# Substitutions at the interface of an antibody Fv with an XRE-family regulator

The target was an XRE-family transcriptional regulator from Conexibacter, or possibly one domain of it. Its binding site comprised helical surfaces rich in arginine and glutamate, together with two short loops.

Target sequence: MAEPLHRERRALAIAVRELRARRALKQEEVGEAAGLGRNYLTTLESGRTNPSFDALVRIASGLGVPLSELTRIYEERLDD

Starting Fv: VH: QVQLVQSGAEVKKPGSSVKVSCKASGYTSTNYTISWVRQAPGQGLEYLGIINMKSDNTNYNEKFKGRVTITADKSTSTAYMELSSLRSEDTAVYYCARDELISYNNFINLEVWGQGTMVTVSS VL: DVVMTQSPLSLPVTLGQPASISCRSSQSLEDSEGISILYWFQQRPGQSPRRLIYKASNRASGVPDRFSGSGSGTDFTLKISRVEAEDVGVYYCMQSLYWPPTFGQGTKLEIK

Co-folded model of the target and the binder:
């Protein structure tokens, strides 16, 4: 069977959106700070991207949080 | 030192709109956020939303979906909150509050508060 | 939304005596480093709120050392070791770990 990543990608999208909300950051600002393309977070927040580990580290940095905080929120949203 | 000075009290009729201003003085960096919080007479505090003064990006409490609009004028260091379709239950003191954006401060702290603006909605 | 519950809602206190205010959250307020993202505000009569305590236990600048915060996770306490006349007002806890920030109902401290 194909790997069921729909729930995981949705949880990650929610986690990133919530962390951006804390500082009212635009998707493009986080993408720029992370050294990713301007549309990267738009695609990620729609649940359509499987980010590399490097991309996750860069996104957490652009959000101003350690990767552990990003993954903590991610895991909580998995349990929704 | 930073101060937030808000516009004066407003008396409005139901169904109208109100726009409250919040001007930052003292320190003029654009790397900060302005939150809006309200307090109905004799009641507790309720969070409305936030604007990033550098980017103009906003985020709203879903409870106020479609009625609250927060904007900024960076040239005057002023944030605005507009509440539409006013009802009597919107009678409250509206506060702005500021947080400086720094790399280790990624939570809403409400560090500095304005003096509040009373908005009264009555027929 | 995270629900913040304060008790008591009304707290009459004799001058010079201690006061204690409880705040409980509907879910843990700990971030990934174990820090509770919980704040206490004081609102004196006719004034704007003022931050007293940040991150559960740290006094804000200019706050007297008779104020202290404690607790973690879901259960938090604000203590005033010796209540003074200027401490009259309403005290609010707030969480901002989760969007949107939410406040407790407030505790009105008054002198007997």
């Amino acid at each position: 069977m194909a790997e069921p990543l729909h729930r995981e990608r949705r949880a990650l999208a929610i986690a990133v959106r919530e962390l951006r909300a804390r500082r009212a950051l635009k998707q493009e600002e986080v993408g720029e700070a992370a050294g990713l393309g301007r549309n990267y977070l738009t695609t990620l927040e729609s649940g359509r991207t499987n980010p590399s580990f490097d991309a996750l580290v860069r996104i957490a940095s652009g959000l101003g949080v350690p990767l552990s905080e990003l993954t903590r929120i991610y895991e909580e949203r998995l349990d929704d | 030192q930073v101060q937030l000075v808000q516009s004066g009290a407003e008396v409005k009729k139901p169904g109208s709109s109100v726009k409250v201003s919040c001007k930052a003085s003292g320190y003029t960096s654009t790397n900060y956020t302005i939150s809006w919080v309200r307090q109905a007479p004799g009641q507790g505090l309720e969070y409305l939303g936030i604007i990033n003064m550098k980017s103009d990006n906003t985020n709203y409490n879903e409870k106020f979906k479609g009625r609250v609009t927060i904007t900024a004028d960076k040239s005057t260091s002023t944030a605005y909150m507009e509440l539409s379709s006013l009802r009597s239950e919107d009678t409250a003191v509206y506060y702005c509050a500021r947080d400086e954006l720094i790399s280790y401060n990624n939570f809403i702290n409400l560090e500095v508060w304005g003096q509040g603006t009373m908005v009264t909605v009555s027929s | 939304d995270v629900v913040m519950t304060q008790s008591p809602l009304s707290l009459p206190v004799t001058l010079g005596q201690p006061a204690s205010i409880s705040c409980r959250s509907s879910q843990s307020l700990e971030d990934s480093e174990g820090i509770s993202i919980l704040y206490w505000f004081q609102q004196r009569p006719g004034q704007s709120p003022r931050r007293l305590i940040y991150k559960a236990s740290n006094r804000a600048s200019g706050v007297p050392d008779r104020f202290s915060g404690s607790g973690s996770g879901t259960d938090f306490t604000l203590k005033i070791s010796r209540v003074e006349a200027e401490d009259v007002g309403v005290y609010y806890c707030m969480q901002s770990l989760y969007w949107p920030p939410t406040f407790g109902q407030g505790t009105k401290l008054e002198i007997k």

All structures and changes in binding described here were computed rather than measured. Numbering is sequential along each chain. Antibody residues are marked VH or VL, and unmarked residues belong to the target. Each mutant was made from the running best, initially the starting Fv, and compared with it.

## CDR-L3, CDR-H3 and the charged helices

The substitution VL Y98I replaced a CDR-L3 tyrosine that hydrogen-bonded to target residues R72 and E76 and lay against the latter. When evaluated, it was predicted to hurt binding severely and was not kept. The mutant could not be placed reliably on the target, plausibly because isoleucine has neither the reach nor the hydroxyl to engage these charged residues.

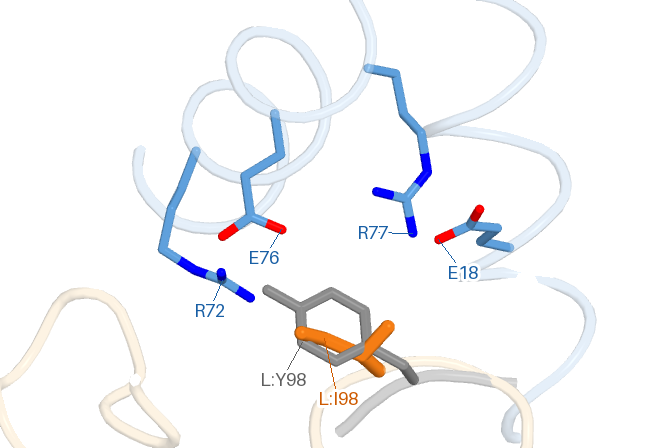
VL Y98I beside target E18, R72, E76 and R77, with the old side chain gray, the new one orange and target residues blue. Throughout, dashed lines are the polar contacts of just the one model drawn; the description keeps to bonds found in a majority of the models.

VH N106Q/VL W99F altered a CDR-H3 asparagine that only grazed R22 and R23, and a CDR-L3 tryptophan that rested on A21. This mutant was predicted to bind more strongly and became the running best. VH Q106 hydrogen-bonded to R22 and packed against V65, whereas VL F99 scarcely reached A21. Glutamine's extra methylene may have brought its amide within range, although the gain could not be assigned to either substitution alone.

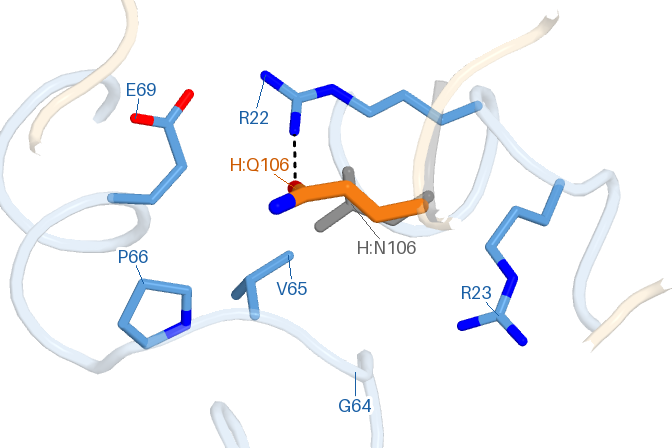
VH N106Q with target R22, R23, V65 and nearby residues.

VH Q106A removed the amide side chain that contacted R22 and V65. It made predicted binding weaker, so glutamine stayed. Alanine merely brushed R23, and VH S55 no longer lay against K26. The glutamine therefore appeared to contribute in this background, probably by reaching surface that a methyl group could not.

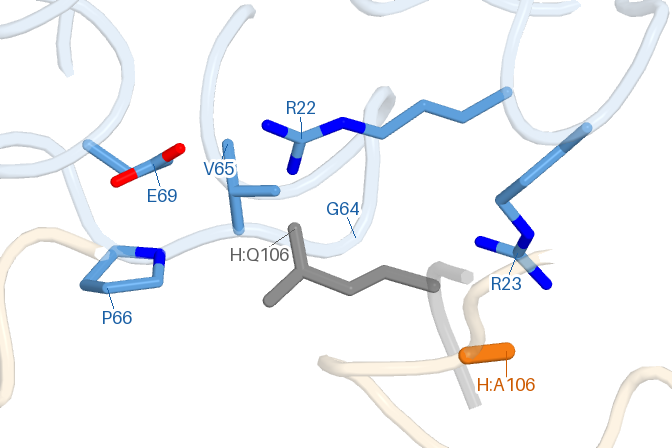
VH Q106A with target R22, R23, V65 and nearby residues.

VH Q106T/VL E33F changed the same glutamine along with a CDR-L1 glutamate that had no persistent target contact. The modelled interface was plausibly far less stable, and the pair was dropped. No dependable bound arrangement emerged. Threonine may have been too short to replace glutamine, but exchanging a charge for an aromatic ring in VL could equally have been responsible.

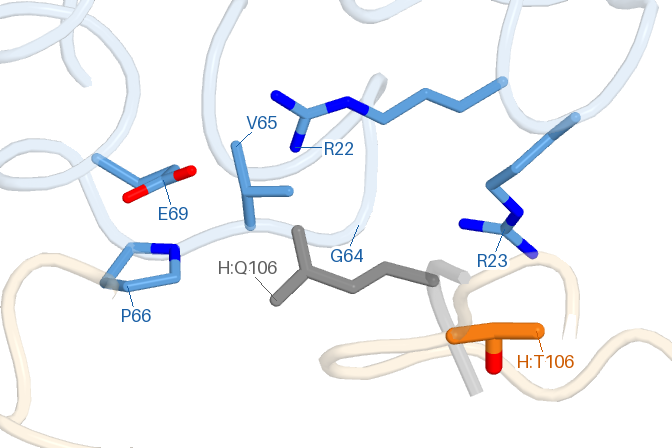
VH Q106T with target R22, V65, E69 and nearby residues.

VL L97W/Y98N replaced the leucine lying against R72 and the tyrosine bonded to R72 and E76. The pair greatly hurt computed binding and was discarded. Its position on the target was uncertain. Loss of the tyrosine offered an explanation consistent with VL Y98I, although crowding by tryptophan could not be excluded.

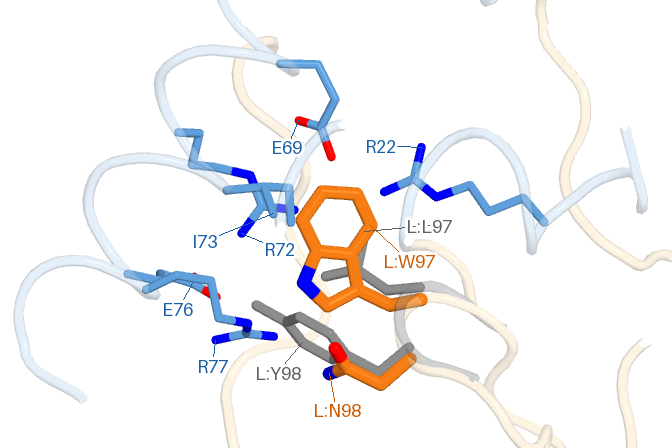
VL L97W/Y98N laid onto the earlier design's pose, near target R22, R72, I73 and E76.

## CDR-H2 and CDR-H3 around target R20 to A24

VH I50M/L101Y changed a CDR-H2 isoleucine at the fringe of A21, R22 and A24, and a CDR-H3 leucine packed against R23. The mutant was expected to bind far more weakly than the running best, which was retained. Without a trustworthy model of the complex, neither the flexible methionine nor the bulky tyrosine could be singled out.

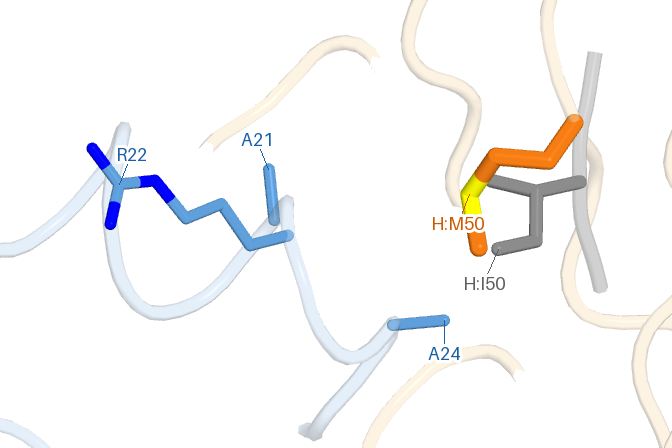
VH I50M with target A21, R22 and A24.

VH L101R changed only the leucine resting on R23. It made predicted binding much weaker and was rejected. No clear binding mode was found, but placing a long, positively charged side chain beside a target arginine could have caused both crowding and repulsion.

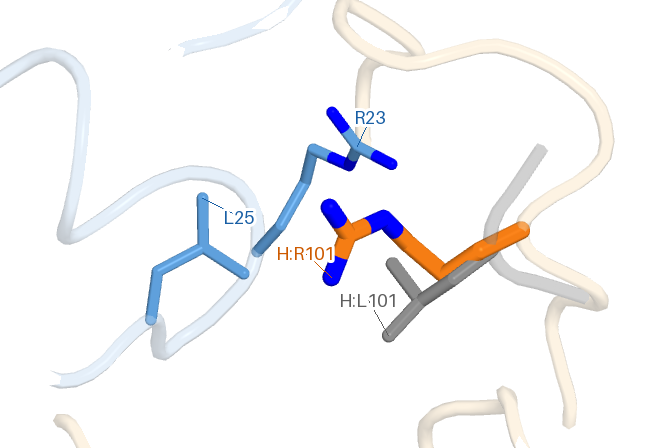
VH L101R laid onto the earlier design's pose, beside target R23 and L25.

VH N52F replaced a CDR-H2 asparagine that hydrogen-bonded to the backbone of R23 and A24 and sat against A24. The predicted interface was plausibly much less stable, so asparagine remained. New contacts could not be assigned with confidence. A phenyl ring cannot reproduce an amide's hydrogen bonds and was probably too large to sit so near the target backbone.

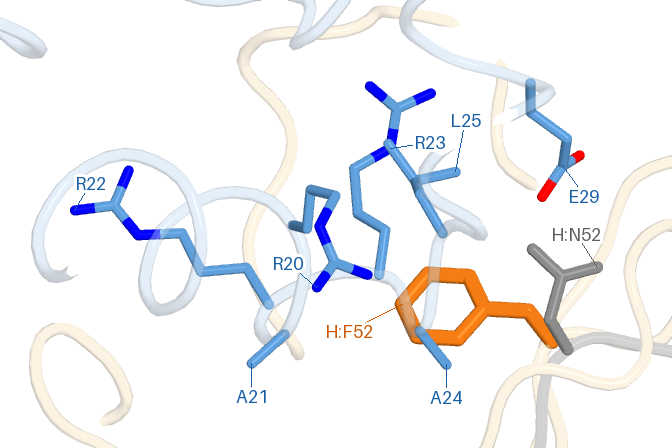
VH N52F laid onto the earlier design's pose, near target R23, A24 and L25.

VH N52W put tryptophan in place of the same backbone-binding asparagine. On evaluation it hurt predicted binding badly and was set aside. The complex was again poorly defined. Although the indole can donate a hydrogen bond, its bulk and geometry presumably kept it from standing in for a small amide.

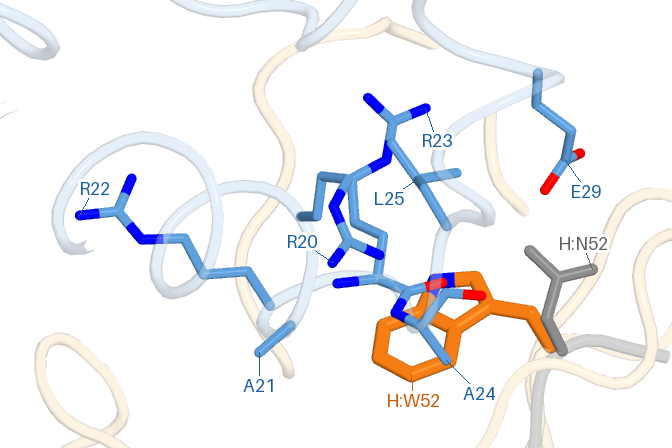
VH N52W laid onto the earlier design's pose, near target R23, A24 and L25.

VH N59I replaced another CDR-H2 asparagine, which lay against A21 without hydrogen-bonding to the target. This mutant was predicted to bind far more strongly and became the running best. Isoleucine covered both R20 and A21. Elsewhere, VH T33 gained packing with R23, VH I50 with A24, and the VH S103 backbone bonded to R23. Meanwhile VH Q106 lost its bond to R22, and VL Y98 its contacts with E76, so these were evidently dispensable here. A nonpolar side chain probably suited the alanine methyl and the aliphatic stem of R20 better than an amide had.

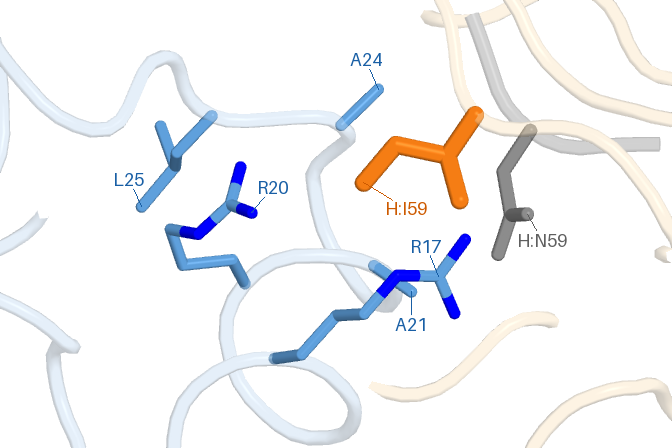
VH N59I with target R17, R20, A21, A24 and L25.

## CDR-H3 against target R22 and R23

VH F107Y added a hydroxyl to the ring that rested on R22. It made predicted binding essentially no different, and phenylalanine was kept. Tyrosine preserved the contact, although VH Q106 lost packing it had been making with R23. The shared ring seemed sufficient, with no evident benefit from the hydroxyl.

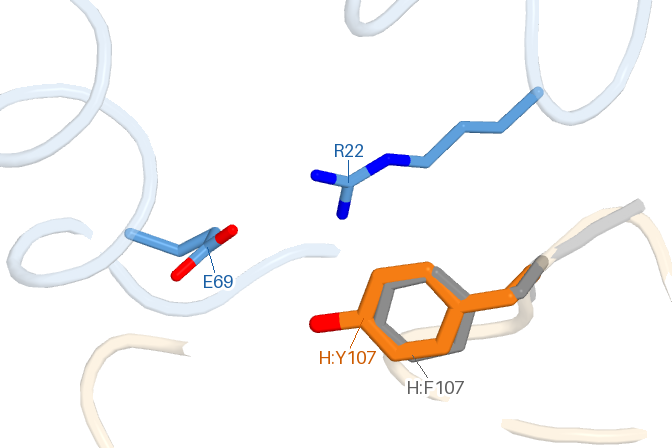
VH F107Y with target R22 and E69.

VH S103P replaced the serine whose backbone hydrogen-bonded to R23. The computed interface was plausibly less stable, and the running best stood. Proline only skimmed R23, VH Y104 and VH N105 lost contacts with G64, and VH Q106 ceased to pack against R23. New hydrogen bonds from VH S55 to E29, the VH I102 backbone to R23 and VH Q106 to R22 did not compensate. Proline's constrained backbone may have reshaped CDR-H3 and drawn it away from the G64 loop.

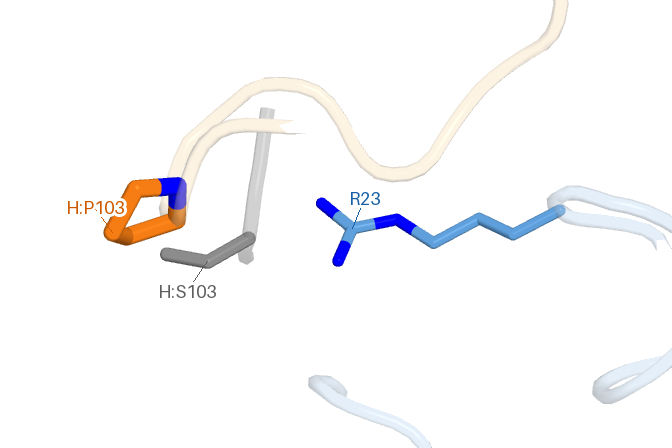
VH S103P with target R23.

VH L101F exchanged the leucine against R23 for an uncharged aromatic residue. It was predicted to hurt binding greatly and was not carried forward. The Fv had no reliable placement on the target. Since phenylalanine is also hydrophobic, the result suggested that leucine's size and shape mattered.

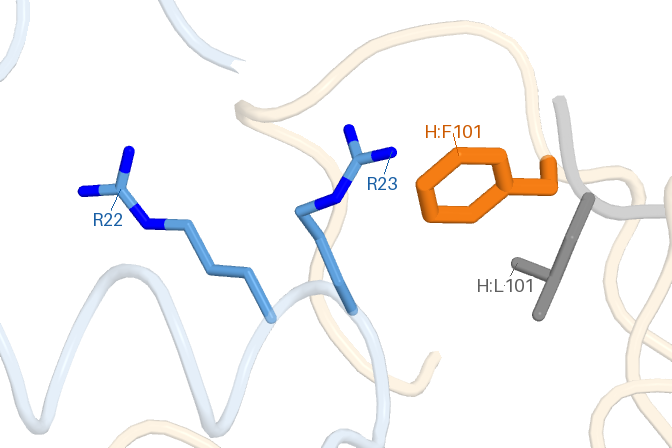
VH L101F with target R22 and R23.

## CDR-L1 and the heavy-chain contacts

VL D31H altered a CDR-L1 aspartate in marginal contact with E69 and R72. The mutant was computed to bind far more weakly than the running best and was discarded. Histidine packed against and hydrogen-bonded to E69, the VL E30 backbone bonded to R72, and VL Y98 regained packing with E76. However, VL S32 lost its contacts with S68 and its backbone bond to E69. The larger residue may have won its own contacts by displacing a more valuable neighbour.

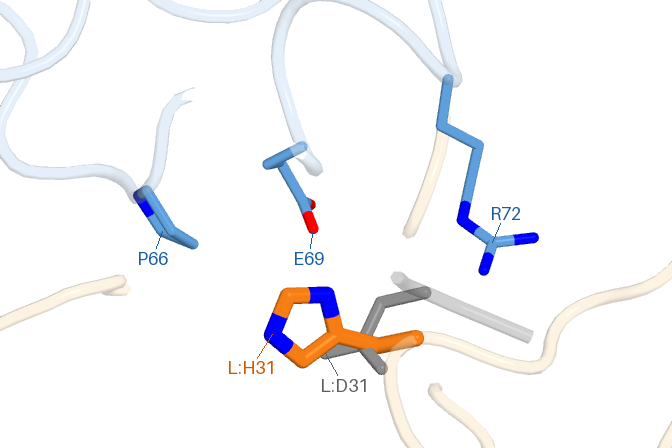
VL D31H with target P66, E69 and R72.

VH N57G removed a CDR-H2 side chain that hydrogen-bonded to the backbone of A24 and L25 and lay against A24 and K26. It made predicted binding stronger, and the mutant became the running best. Glycine itself hardly met A24 and K26, but VH S55 bonded to E29 and, through its backbone, to K26, while the VH Y60 backbone bonded to R17. Glycine's small size or flexibility may have let the surrounding residues settle more favorably.

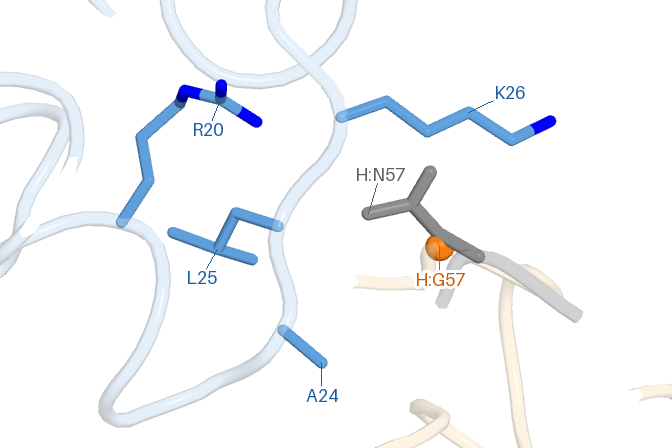
VH N57G with target R20, A24, L25 and K26.

VH I59W enlarged the residue covering R20 and A21. The modelled interface was plausibly about as stable as before, and isoleucine was retained. Tryptophan kept both contacts and reached A24, while VL S32 gained packing with R72 and VL Y98 a bond to E76. These gains may have been offset by lost contacts of VH Y60 with R17, VH Q106 with R23 and VH I108 with R22. The position appeared to accept hydrophobic residues of quite different sizes.

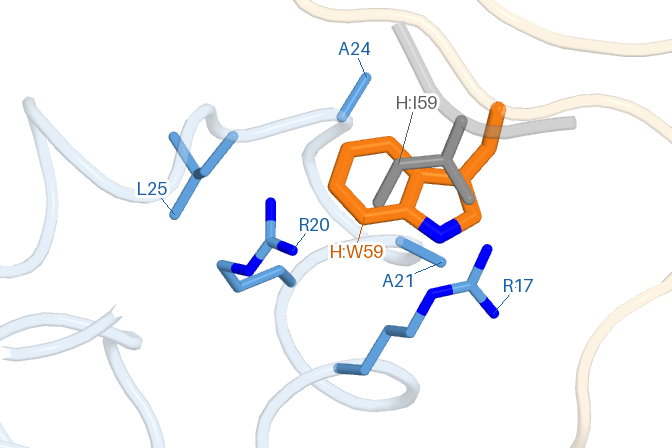
VH I59W with target R17, R20, A21, A24 and L25.

VH L101W introduced an indole where leucine met R23. In the prediction it hurt binding severely, and leucine stayed. Tryptophan lay against both R22 and R23, and contacts appeared between VH I59 and A24, VL S32 and R72, and VL Y98 and E76. Yet VH I59 left R20, and R17 lost both its hydrogen bond with VH Y60 and its salt bridge with VH E62. The added bulk plausibly shifted the Fv, in keeping with the poor predictions for other large residues here.

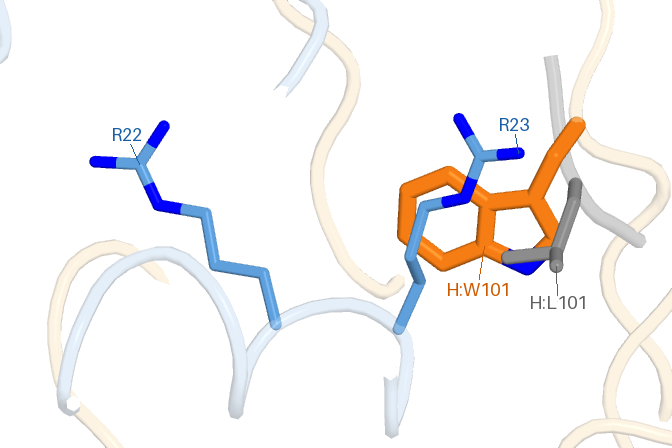
VH L101W with target R22 and R23.

VL E30V replaced a CDR-L1 glutamate that only grazed R72. This mutant was predicted to bind about as strongly as the running best and was not adopted. Valine remained just as peripheral, suggesting that the negative charge had contributed little.

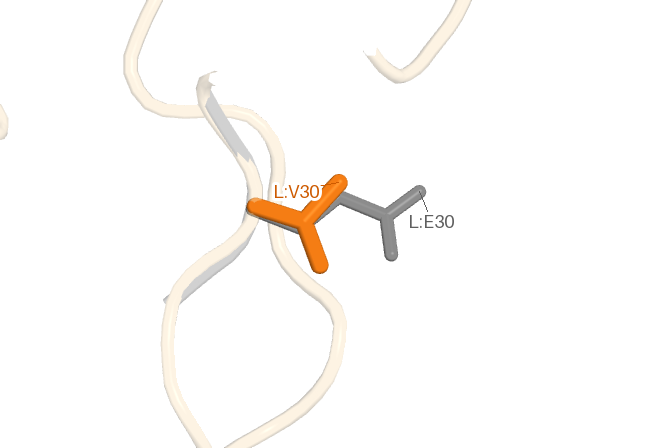
VL E30V, with no target residue near enough to be drawn.

## The assembled interface

The best design overall carried VH N57G/N59I/N106Q and VL W99F. It had a confidently modelled interface and was predicted to bind far more strongly than the starting Fv.

Best design: VH: QVQLVQSGAEVKKPGSSVKVSCKASGYTSTNYTISWVRQAPGQGLEYLGIINMKSDGTIYNEKFKGRVTITADKSTSTAYMELSSLRSEDTAVYYCARDELISYNQFINLEVWGQGTMVTVSS VL: DVVMTQSPLSLPVTLGQPASISCRSSQSLEDSEGISILYWFQQRPGQSPRRLIYKASNRASGVPDRFSGSGSGTDFTLKISRVEAEDVGVYYCMQSLYFPPTFGQGTKLEIK

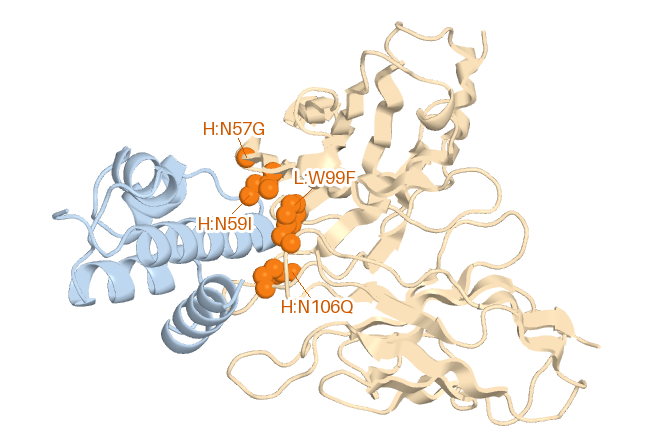
The whole final complex, with the target pale blue, the Fv pale orange and side chains differing from the start as orange spheres.

The predictions favored a binder closely fitted to the target from R20 to A24. This meant a hydrophobic residue at VH 59, where isoleucine and tryptophan served similarly, a small backbone-binding amide at VH 52, and glycine at VH 57. In CDR-H3 they favored leucine at VH 101 against R23, serine over proline at VH 103 and glutamine over alanine at VH 106, while either phenylalanine or tyrosine at VH 107 could rest on R22. On the helix bearing S68 to E76, they favored tyrosine at VL 98 and aspartate at VL 31, with the hydrogen bonds of VL S32 undisturbed, whereas VL 30 tolerated the loss of its charge.

They argued against aromatic residues at VH 52, aromatic residues or arginine at VH 101, and substitutions that gained a local contact while unseating the residues that held R17, G64 or S68.